# A Helical Minibinder for a DNA-Binding Response Regulator

The target was a DNA-binding response regulator from an Elusimicrobiota bacterium.

Target sequence: MSYRILAIRSDPALERLLSACAQTGGYELRVVPTASQGLEELLHRRPDLVVVELRLPDLDGLAWLQIIRQTKEGRGLPVIVASRRSSEEGMIQAFDLAADDYIAFGGCDEGEVSARIRAVLRRRYDVEELRSDVMERGPVALDPGRHVCRVRGKSVELRPREFELLEILMRKAGRVLNRAYLLEGAWGMSRTADTRAVDVTVSRLRRALGRRAGLRIETVARFGYRFRT

Starting binder: HSPRKFYKQLIKAFLRMIKRQKKHVKLTRRQARAYRALRQAVEEDDARGDDDDDEDPEIVAARRRAFLAAFDVFARSYRRAKEKRARQ

Co-folded model of the target and the binder:
Amino acid sequence: MSYRILAIRSDPALERLLSACAQTGGYELRVVPTASQGLEELLHRRPDLVVVELRLPDLDGLAWLQIIRQTKEGRGLPVIVASRRSSEEGMIQAFDLAADDYIAFGGCDEGEVSARIRAVLRRRYDVEELRSDVMERGPVALDPGRHVCRVRGKSVELRPREFELLEILMRKAGRVLNRAYLLEGAWGMSRTADTRAVDVTVSRLRRALGRRAGLRIETVARFGYRFRT
Amino acid sequence: HSPRKFYKQLIKAFLRMIKRQKKHVKLTRRQARAYRALRQAVEEDDARGDDDDDEDPEIVAARRRAFLAAFDVFARSYRRAKEKRARQ
Repeated sequence: MSYRILAIRSDPALERLLSACAQTGGYELRVVPTASQGLEELLHRRPDLVVVELRLPDLDGLAWLQIIRQTKEGRGLPVIVASRRSSEEGMIQAFDLAADDYIAFGGCDEGEVSARIRAVLRRRYDVEELRSDVMERGPVALDPGRHVCRVRGKSVELRPREFELLEILMRKAGRVLNRAYLLEGAWGMSRTADTRAVDVTVSRLRRALGRRAGLRIETVARFGYRFRT
Repeated sequence: HSPRKFYKQLIKAFLRMIKRQKKHVKLTRRQARAYRALRQAVEEDDARGDDDDDEDPEIVAARRRAFLAAFDVFARSYRRAKEKRARQ
């Protein structure tokens, strides 16, 4: 049960470093010399991590990364961009494309590269509960992606504005949110709209959640509303 | 989830990248042929619809190989063009 690493590299020095890291960390290492072969490996057998060199013989590593990030499967794939020498521009572009790290390997030893690989793998694969979009606060569970609200496991139908208001309150649970903030967040307007819309929607939301769950939404006189933790 | 959807997304992303490059650099005959072949493959796959996910594994593999071959032709030619510009 070892992690699988795909290295797309042109520079033999990078291959030697990664081979040493794989031996020390017990990783399964697959090395290919071109961006084209990197795509082939991705389509054949998905790795747990890709290390892609910035300069490759066929296509730049950033172009390779840009292509895969446009796919659903590629968005979740951990990628380290590697370059012999540091480049501020290259580093910024790598992170703009959601690279997990950038390594200037010409100045690194095995220990440093091993530590960076270990950190990326740990962050991606050891933090499973943080991947959920579902928010749970006391008896209330909210799934914004599916537009589903449950109270003690039972589905509750909310109107669009009620759902959006509850989402904002639950994301900021424990904080007092004023009416203007809530109006802008749920209605998208920061002026001219009557803040009484917030009060009416909170009243409807409390009723929809039921007696016990509705009490989680507290009125803080003169200041606004809070979802009690 | 579907291998067919995954490689199709890759082909479309690659075609968008080539389209942007065409504004700055002329395609060679080989690149133009590869580009047209990839476009045609996507159009033929779209005409078949999305509800045919139980397609023969050998047909899926052949389309993947064709995509990778066309990608490789384009990528090698792209690298040579960059090397020429760097010498100037």

All structures and outcomes here were predicted by computation, and none was measured.

## The Ile67 and Leu43 surfaces

The first trial, M17F, replaced a methionine in the binder's helix 1 that rested on the target's Ile67. The substitution was expected to help and gave the current lead. Phe17 also reached the target's Leu59 and Ala63, so the ring probably covered more nonpolar surface.

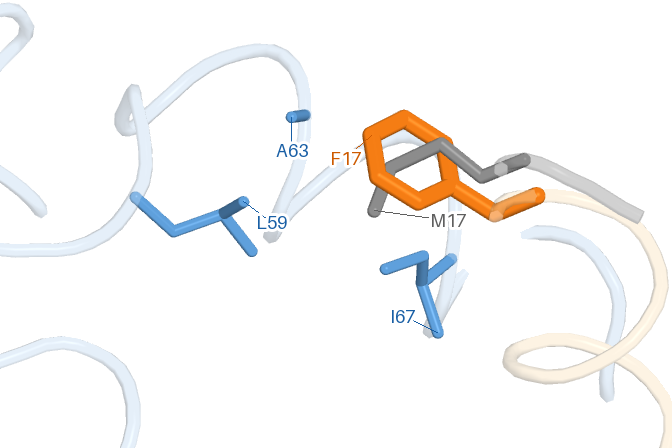
M17F beside the target's Leu59, Ala63 and Ile67, with the old side chain gray, the new one orange and target residues blue. In every panel, a dashed line is a polar contact in that particular model; the text goes by what most predictions agree on, which may be fewer bonds.

F6Y added a hydroxyl to a helix 1 ring lying against the target's Leu42, Leu43, Thr71 and Glu73. It was disfavored by the calculation and dropped. Tyr6 retained only Glu73, suggesting that the more polar ring fitted the leucines poorly in this pose.

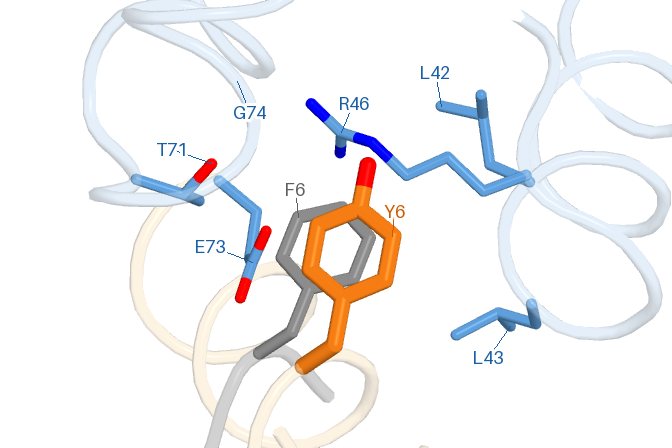
F6Y near the target's Leu42, Leu43, Thr71 and Glu73.

## The surface around Leu59

F74Y altered a helix 3 residue with no lasting hold on the target. The variant was predicted to bind better and became the current lead. Tyr74 only grazed the target's Leu59, while the binder's Phe17 gained the target's Gln66; these small differences did not clearly explain the gain.

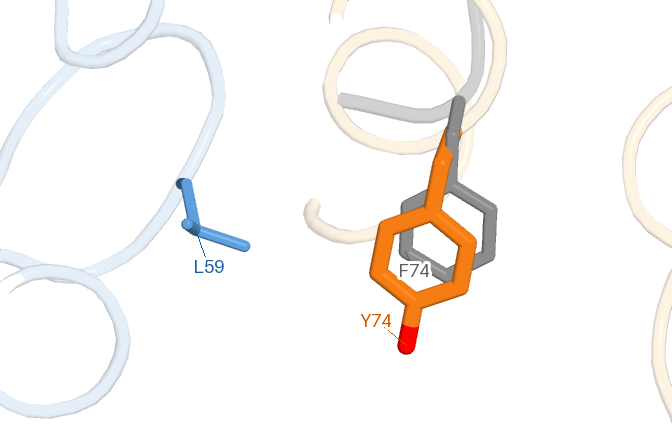
F74Y beside the target's Leu59.

L10D+A13G+Y74W+R79N changed both contacting helices. Leu10 had nestled among the target's Leu39, Leu43, Ile68 and Thr71, Ala13 had met its Ile67 and Gln70, and Tyr74 had brushed its Leu59. Arg79 had followed the target's loop, hydrogen-bonding to the Leu56 backbone and pairing with Asp60.

The set was computed to be strongly unfavorable and was discarded. No reliable pose emerged. Burying aspartate among leucines and weakening a helix with glycine were plausible causes, though neither was tested alone.

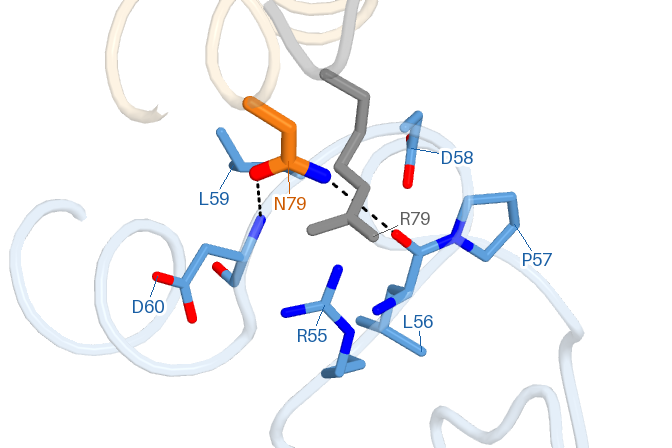
R79N beside the target's segment from Arg55 to Asp60.

Next came H1Q+R64L+F71W+Y74V. The binder's His1 and Arg64 had hydrogen-bonded to the target's Lys72 and Leu43 backbone, respectively. Phe71 had sat against the target's Ser36, Leu39 and Leu59, with Tyr74 skimming the last.

This combination was expected to hurt greatly and was set aside. Both hydrogen bonds vanished and Val74 made no stable contact. Trp71 added the target's Ile67, but the binder's Phe6, Leu10 and Phe67 all lost packing, perhaps because the larger ring displaced its neighbors.

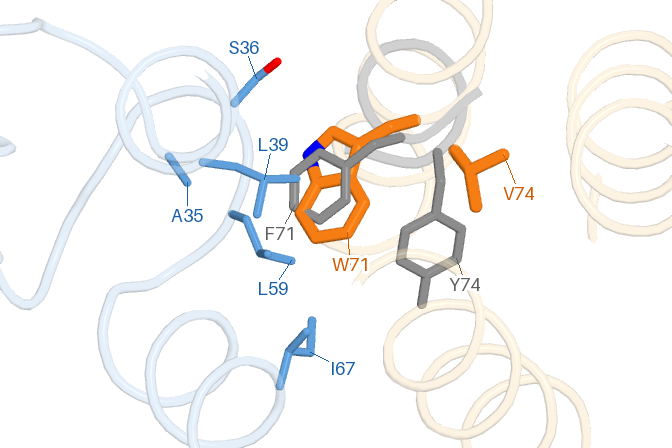
F71W and Y74V near the target's Ser36, Leu39, Leu59 and Ile67.

## The polar rim

F17K+V60E+L68R+Y78R introduced charges. Phe17 had covered the target's Ala63, Gln66 and Ile67, Leu68 its Leu39, Glu40 and Leu43, and Tyr78 its Leu59 and Asp60; Val60 had no regular partner.

The calculation was essentially neutral, and the current lead stood. Lys17 hydrogen-bonded to the target's Gln66, Arg68 and Arg78 formed salt bridges with its Glu40 and Asp60, and Glu60 stayed unengaged. The polar gains may simply have offset lost nonpolar packing.

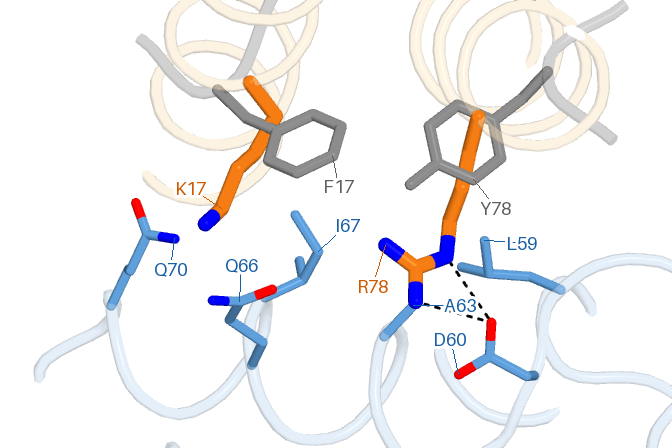
Y78R and F17K near the target's Asp60, Ala63 and Gln66, with the old binder laid onto the new pose.

In Y7E+D72N+A75R+Y78L, the outgoing Tyr7 had lightly touched the target's Leu43, and Asp72 had hydrogen-bonded to its Ser36. Ala75 had met the target's Asp58, and Tyr78 its Leu59 and Asp60.

The variant was predicted to bind worse and was not kept. Glu7 leaned on Leu43, Asn72 lost the hydrogen bond, Arg75 met Asp58 without a salt bridge, and Leu78 merely grazed Asp58. The binder's Phe67 also left the target's Leu39 and Leu43, so several losses probably accumulated.

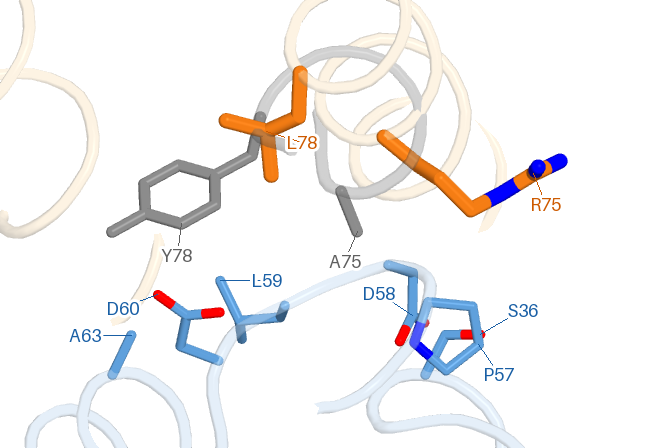
Y78L and A75R near the target's Asp58, Leu59 and Asp60.

F14Y+L68N+Y78L+R79E replaced Phe14, which skimmed the target's Ile67, and Leu68, which covered its Leu39, Glu40 and Leu43. It also removed Tyr78 and Arg79 from the target's loop around Asp60.

The calculation heavily disfavored the set, which was rejected. No dependable pose remained to inspect, but glutamate beside the target's Asp58 and Asp60 could have turned attraction into repulsion.

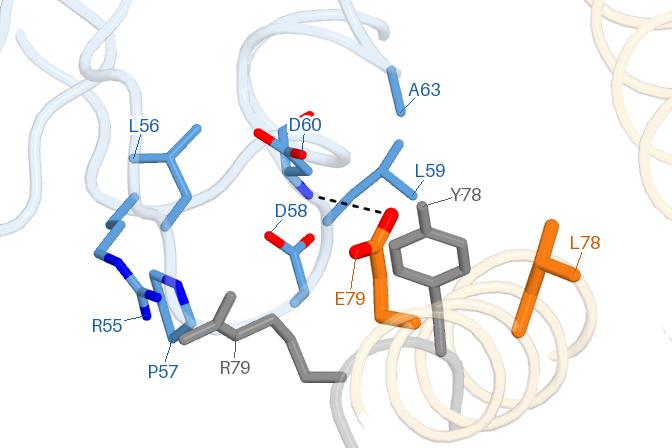
R79E and Y78L near the target's Asp58, Leu59 and Asp60.

## The patch between Leu42 and Glu73

F6Y was tried again, now with Tyr74 present and Phe6 still against the target's Leu42, Leu43, Thr71 and Glu73. It was computed to be unfavorable and left behind. Tyr6 kept Thr71 and Glu73 but lost both leucines, again suggesting a poor fit in this pose.

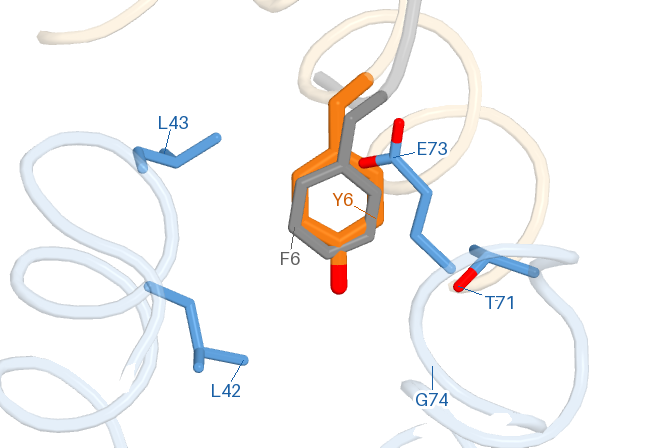
F6Y beside the target's Leu42, Leu43, Thr71 and Glu73.

F6L put a smaller, aliphatic side chain in place of that same ring. It was expected to hurt, so Phe6 stayed. Leu6 held the target's Leu42 and Glu73 but missed its Leu43 and Thr71, apparently lacking the breadth to span the patch.

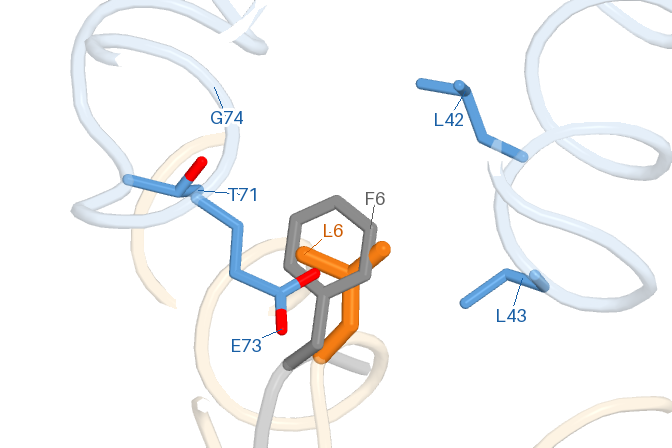
F6L beside the target's Leu42, Leu43, Thr71 and Glu73.

## The glutamine edge and the Leu39 surface

F17E+R76A removed the ring covering the target's Ala63, Gln66 and Ile67, along with a helix 3 arginine that had no persistent target contact. The pair was favored by the calculation and became the current lead.

Glu17 hydrogen-bonded to the target's Gln70, whose amide suits a carboxylate, while Ala76 stayed unengaged. The pose shifted: the binder's Pro3, Phe14 and Arg64 gained the target's Leu43, Leu39 and Glu40, respectively, while the binder's Leu10 and Phe67 left Leu43. The new seating may have mattered as much as the bond, and neither substitution was isolated.

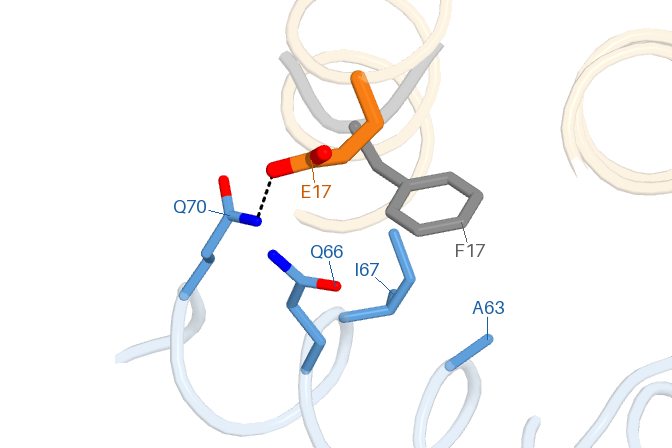
F17E near the target's Ala63, Gln66, Ile67 and Gln70.

F6Y+L38A revisited Phe6, still on the target's Leu42, Leu43, Thr71 and Glu73, and shortened a noncontacting leucine in helix 2. The variant was predicted to bind better, and both substitutions were carried forward.

This time Tyr6 preserved the ring's contacts, reached the target's Leu39 and hydrogen-bonded to that residue's backbone. The shifted pose may have given the hydroxyl a partner it had lacked, although Ala38, still away from the target, could have contributed indirectly.

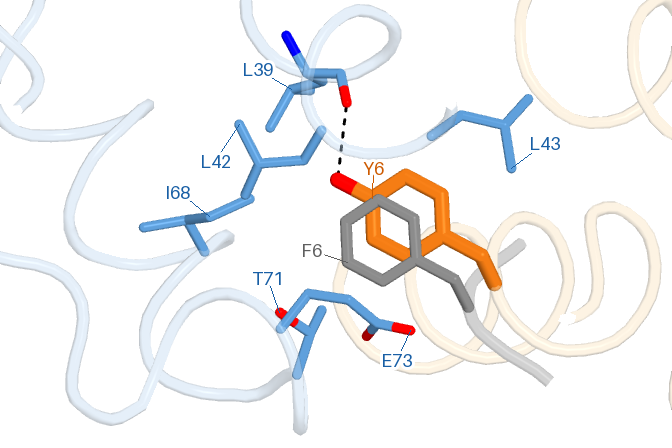
F6Y among the target's Leu39, Leu42, Leu43, Thr71 and Glu73.

Y6V+L10M replaced that tyrosine and Leu10, which by then touched only the target's Leu39. The pair was computed to be unfavorable and was abandoned. Met10 spread over the target's Leu39, Leu42 and Leu43, but Val6 retained only Leu43. The methionine apparently could not compensate for the missing ring and its hydrogen bond.

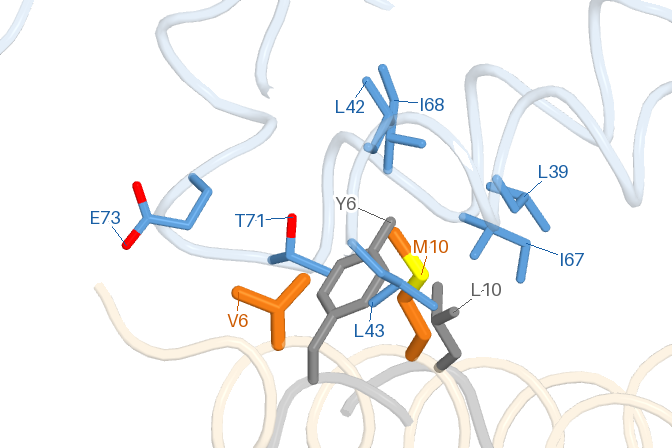
Y6V and L10M near the target's Leu39, Leu42 and Leu43.

F67R changed a helix 3 ring that rested on the target's Leu39 and Glu40. The variant was predicted to bind far worse, and the current lead was retained. No trustworthy pose was found. Despite the nearby glutamate, this position probably needed a nonpolar group to cover Leu39 or support the binder's fold.

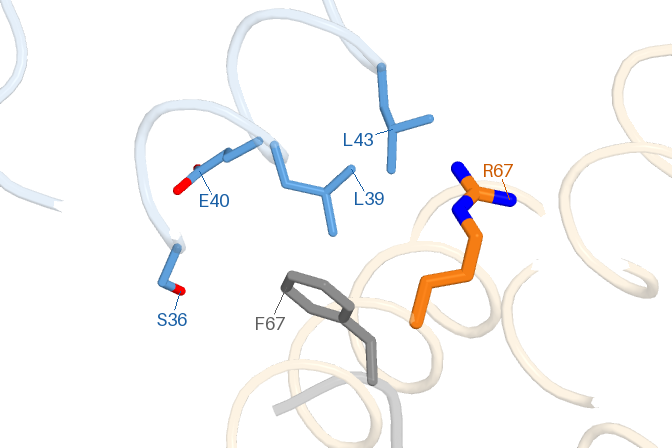
F67R near the target's Ser36, Leu39, Glu40 and Leu43.

## The Asp60 loop

K12R+Q21V+Q31E+Y78H combined substitutions at noncontacting positions in helices 1 and 2 with replacement of Tyr78, which lay on the target's Leu59, Asp60 and Ala63 and hydrogen-bonded to Asp60. The set was expected to help and was adopted.

His78 kept the hydrogen bond and the packing on Leu59 and Ala63, while the other new residues stayed off the target. The binder's Leu10 and Ala75 gained the target's Thr71 and Leu59, respectively. The smaller ring may have allowed closer seating, but no single substitution could be credited.

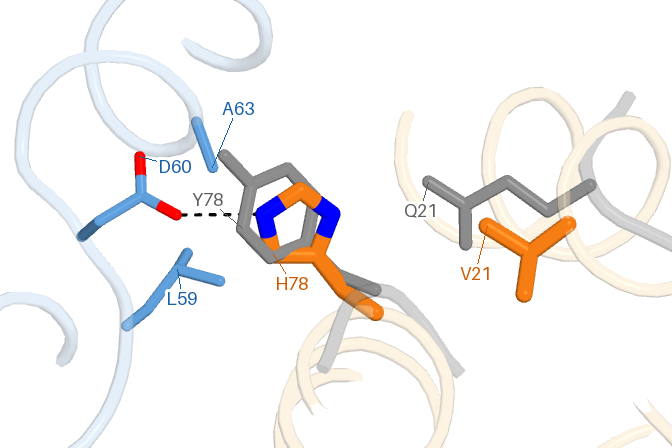
Y78H and Q21V, with the target's Leu59, Asp60 and Ala63.

## What the target wants

That variant was the best overall, predicted to bind far better than the start through a confidently modelled interface. Its net substitutions were F6Y+K12R+M17E+Q21V+Q31E+L38A+F74Y+R76A+Y78H.

Final binder: HSPRKYYKQLIRAFLREIKRVKKHVKLTRREARAYRAARQAVEEDDARGDDDDDEDPEIVAARRRAFLAAFDVYAASHRRAKEKRARQ

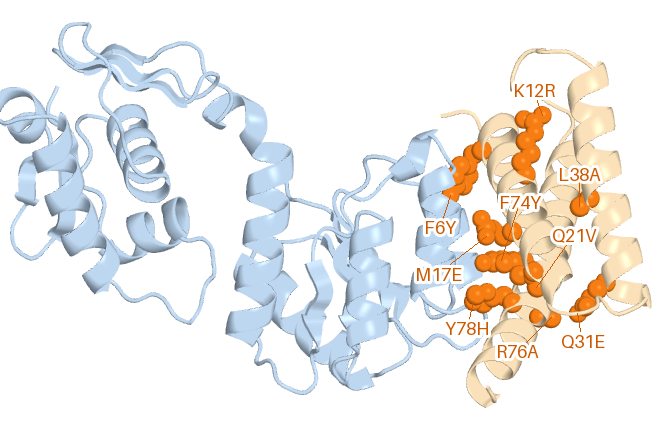
The final complex, with the target pale blue, the binder pale orange and side chains differing from the start as orange spheres.

The predictions favored a nonpolar center, with the binder's Leu10, Phe14, Phe67 and Phe71 gathered around the target's Leu39, and Tyr74 over its Leu59, Ala63 and Ile67. Binder position 6 did best with an aromatic ring across the target's Leu42 and Leu43. Tyrosine was favored there only after the pose shifted and alongside L38A, when its backbone hydrogen bond appeared.

At the rim, the favored design matched polar partners: the binder's Arg16 and Glu17 with the target's glutamines, Tyr7 and Arg64 with its Glu40, and His78, Arg79 and Lys82 with its Asp58–Asp60 loop. Binder position 17 accommodated either a ring or a hydrogen-bonding side chain.

The calculations argued against arginine at binder position 67 and smaller aliphatic residues at 6. Less certainly, because these came only in combinations, they disfavored aspartate at 10, tryptophan at 71, leucine at 78 and loss of the positive charge at 79.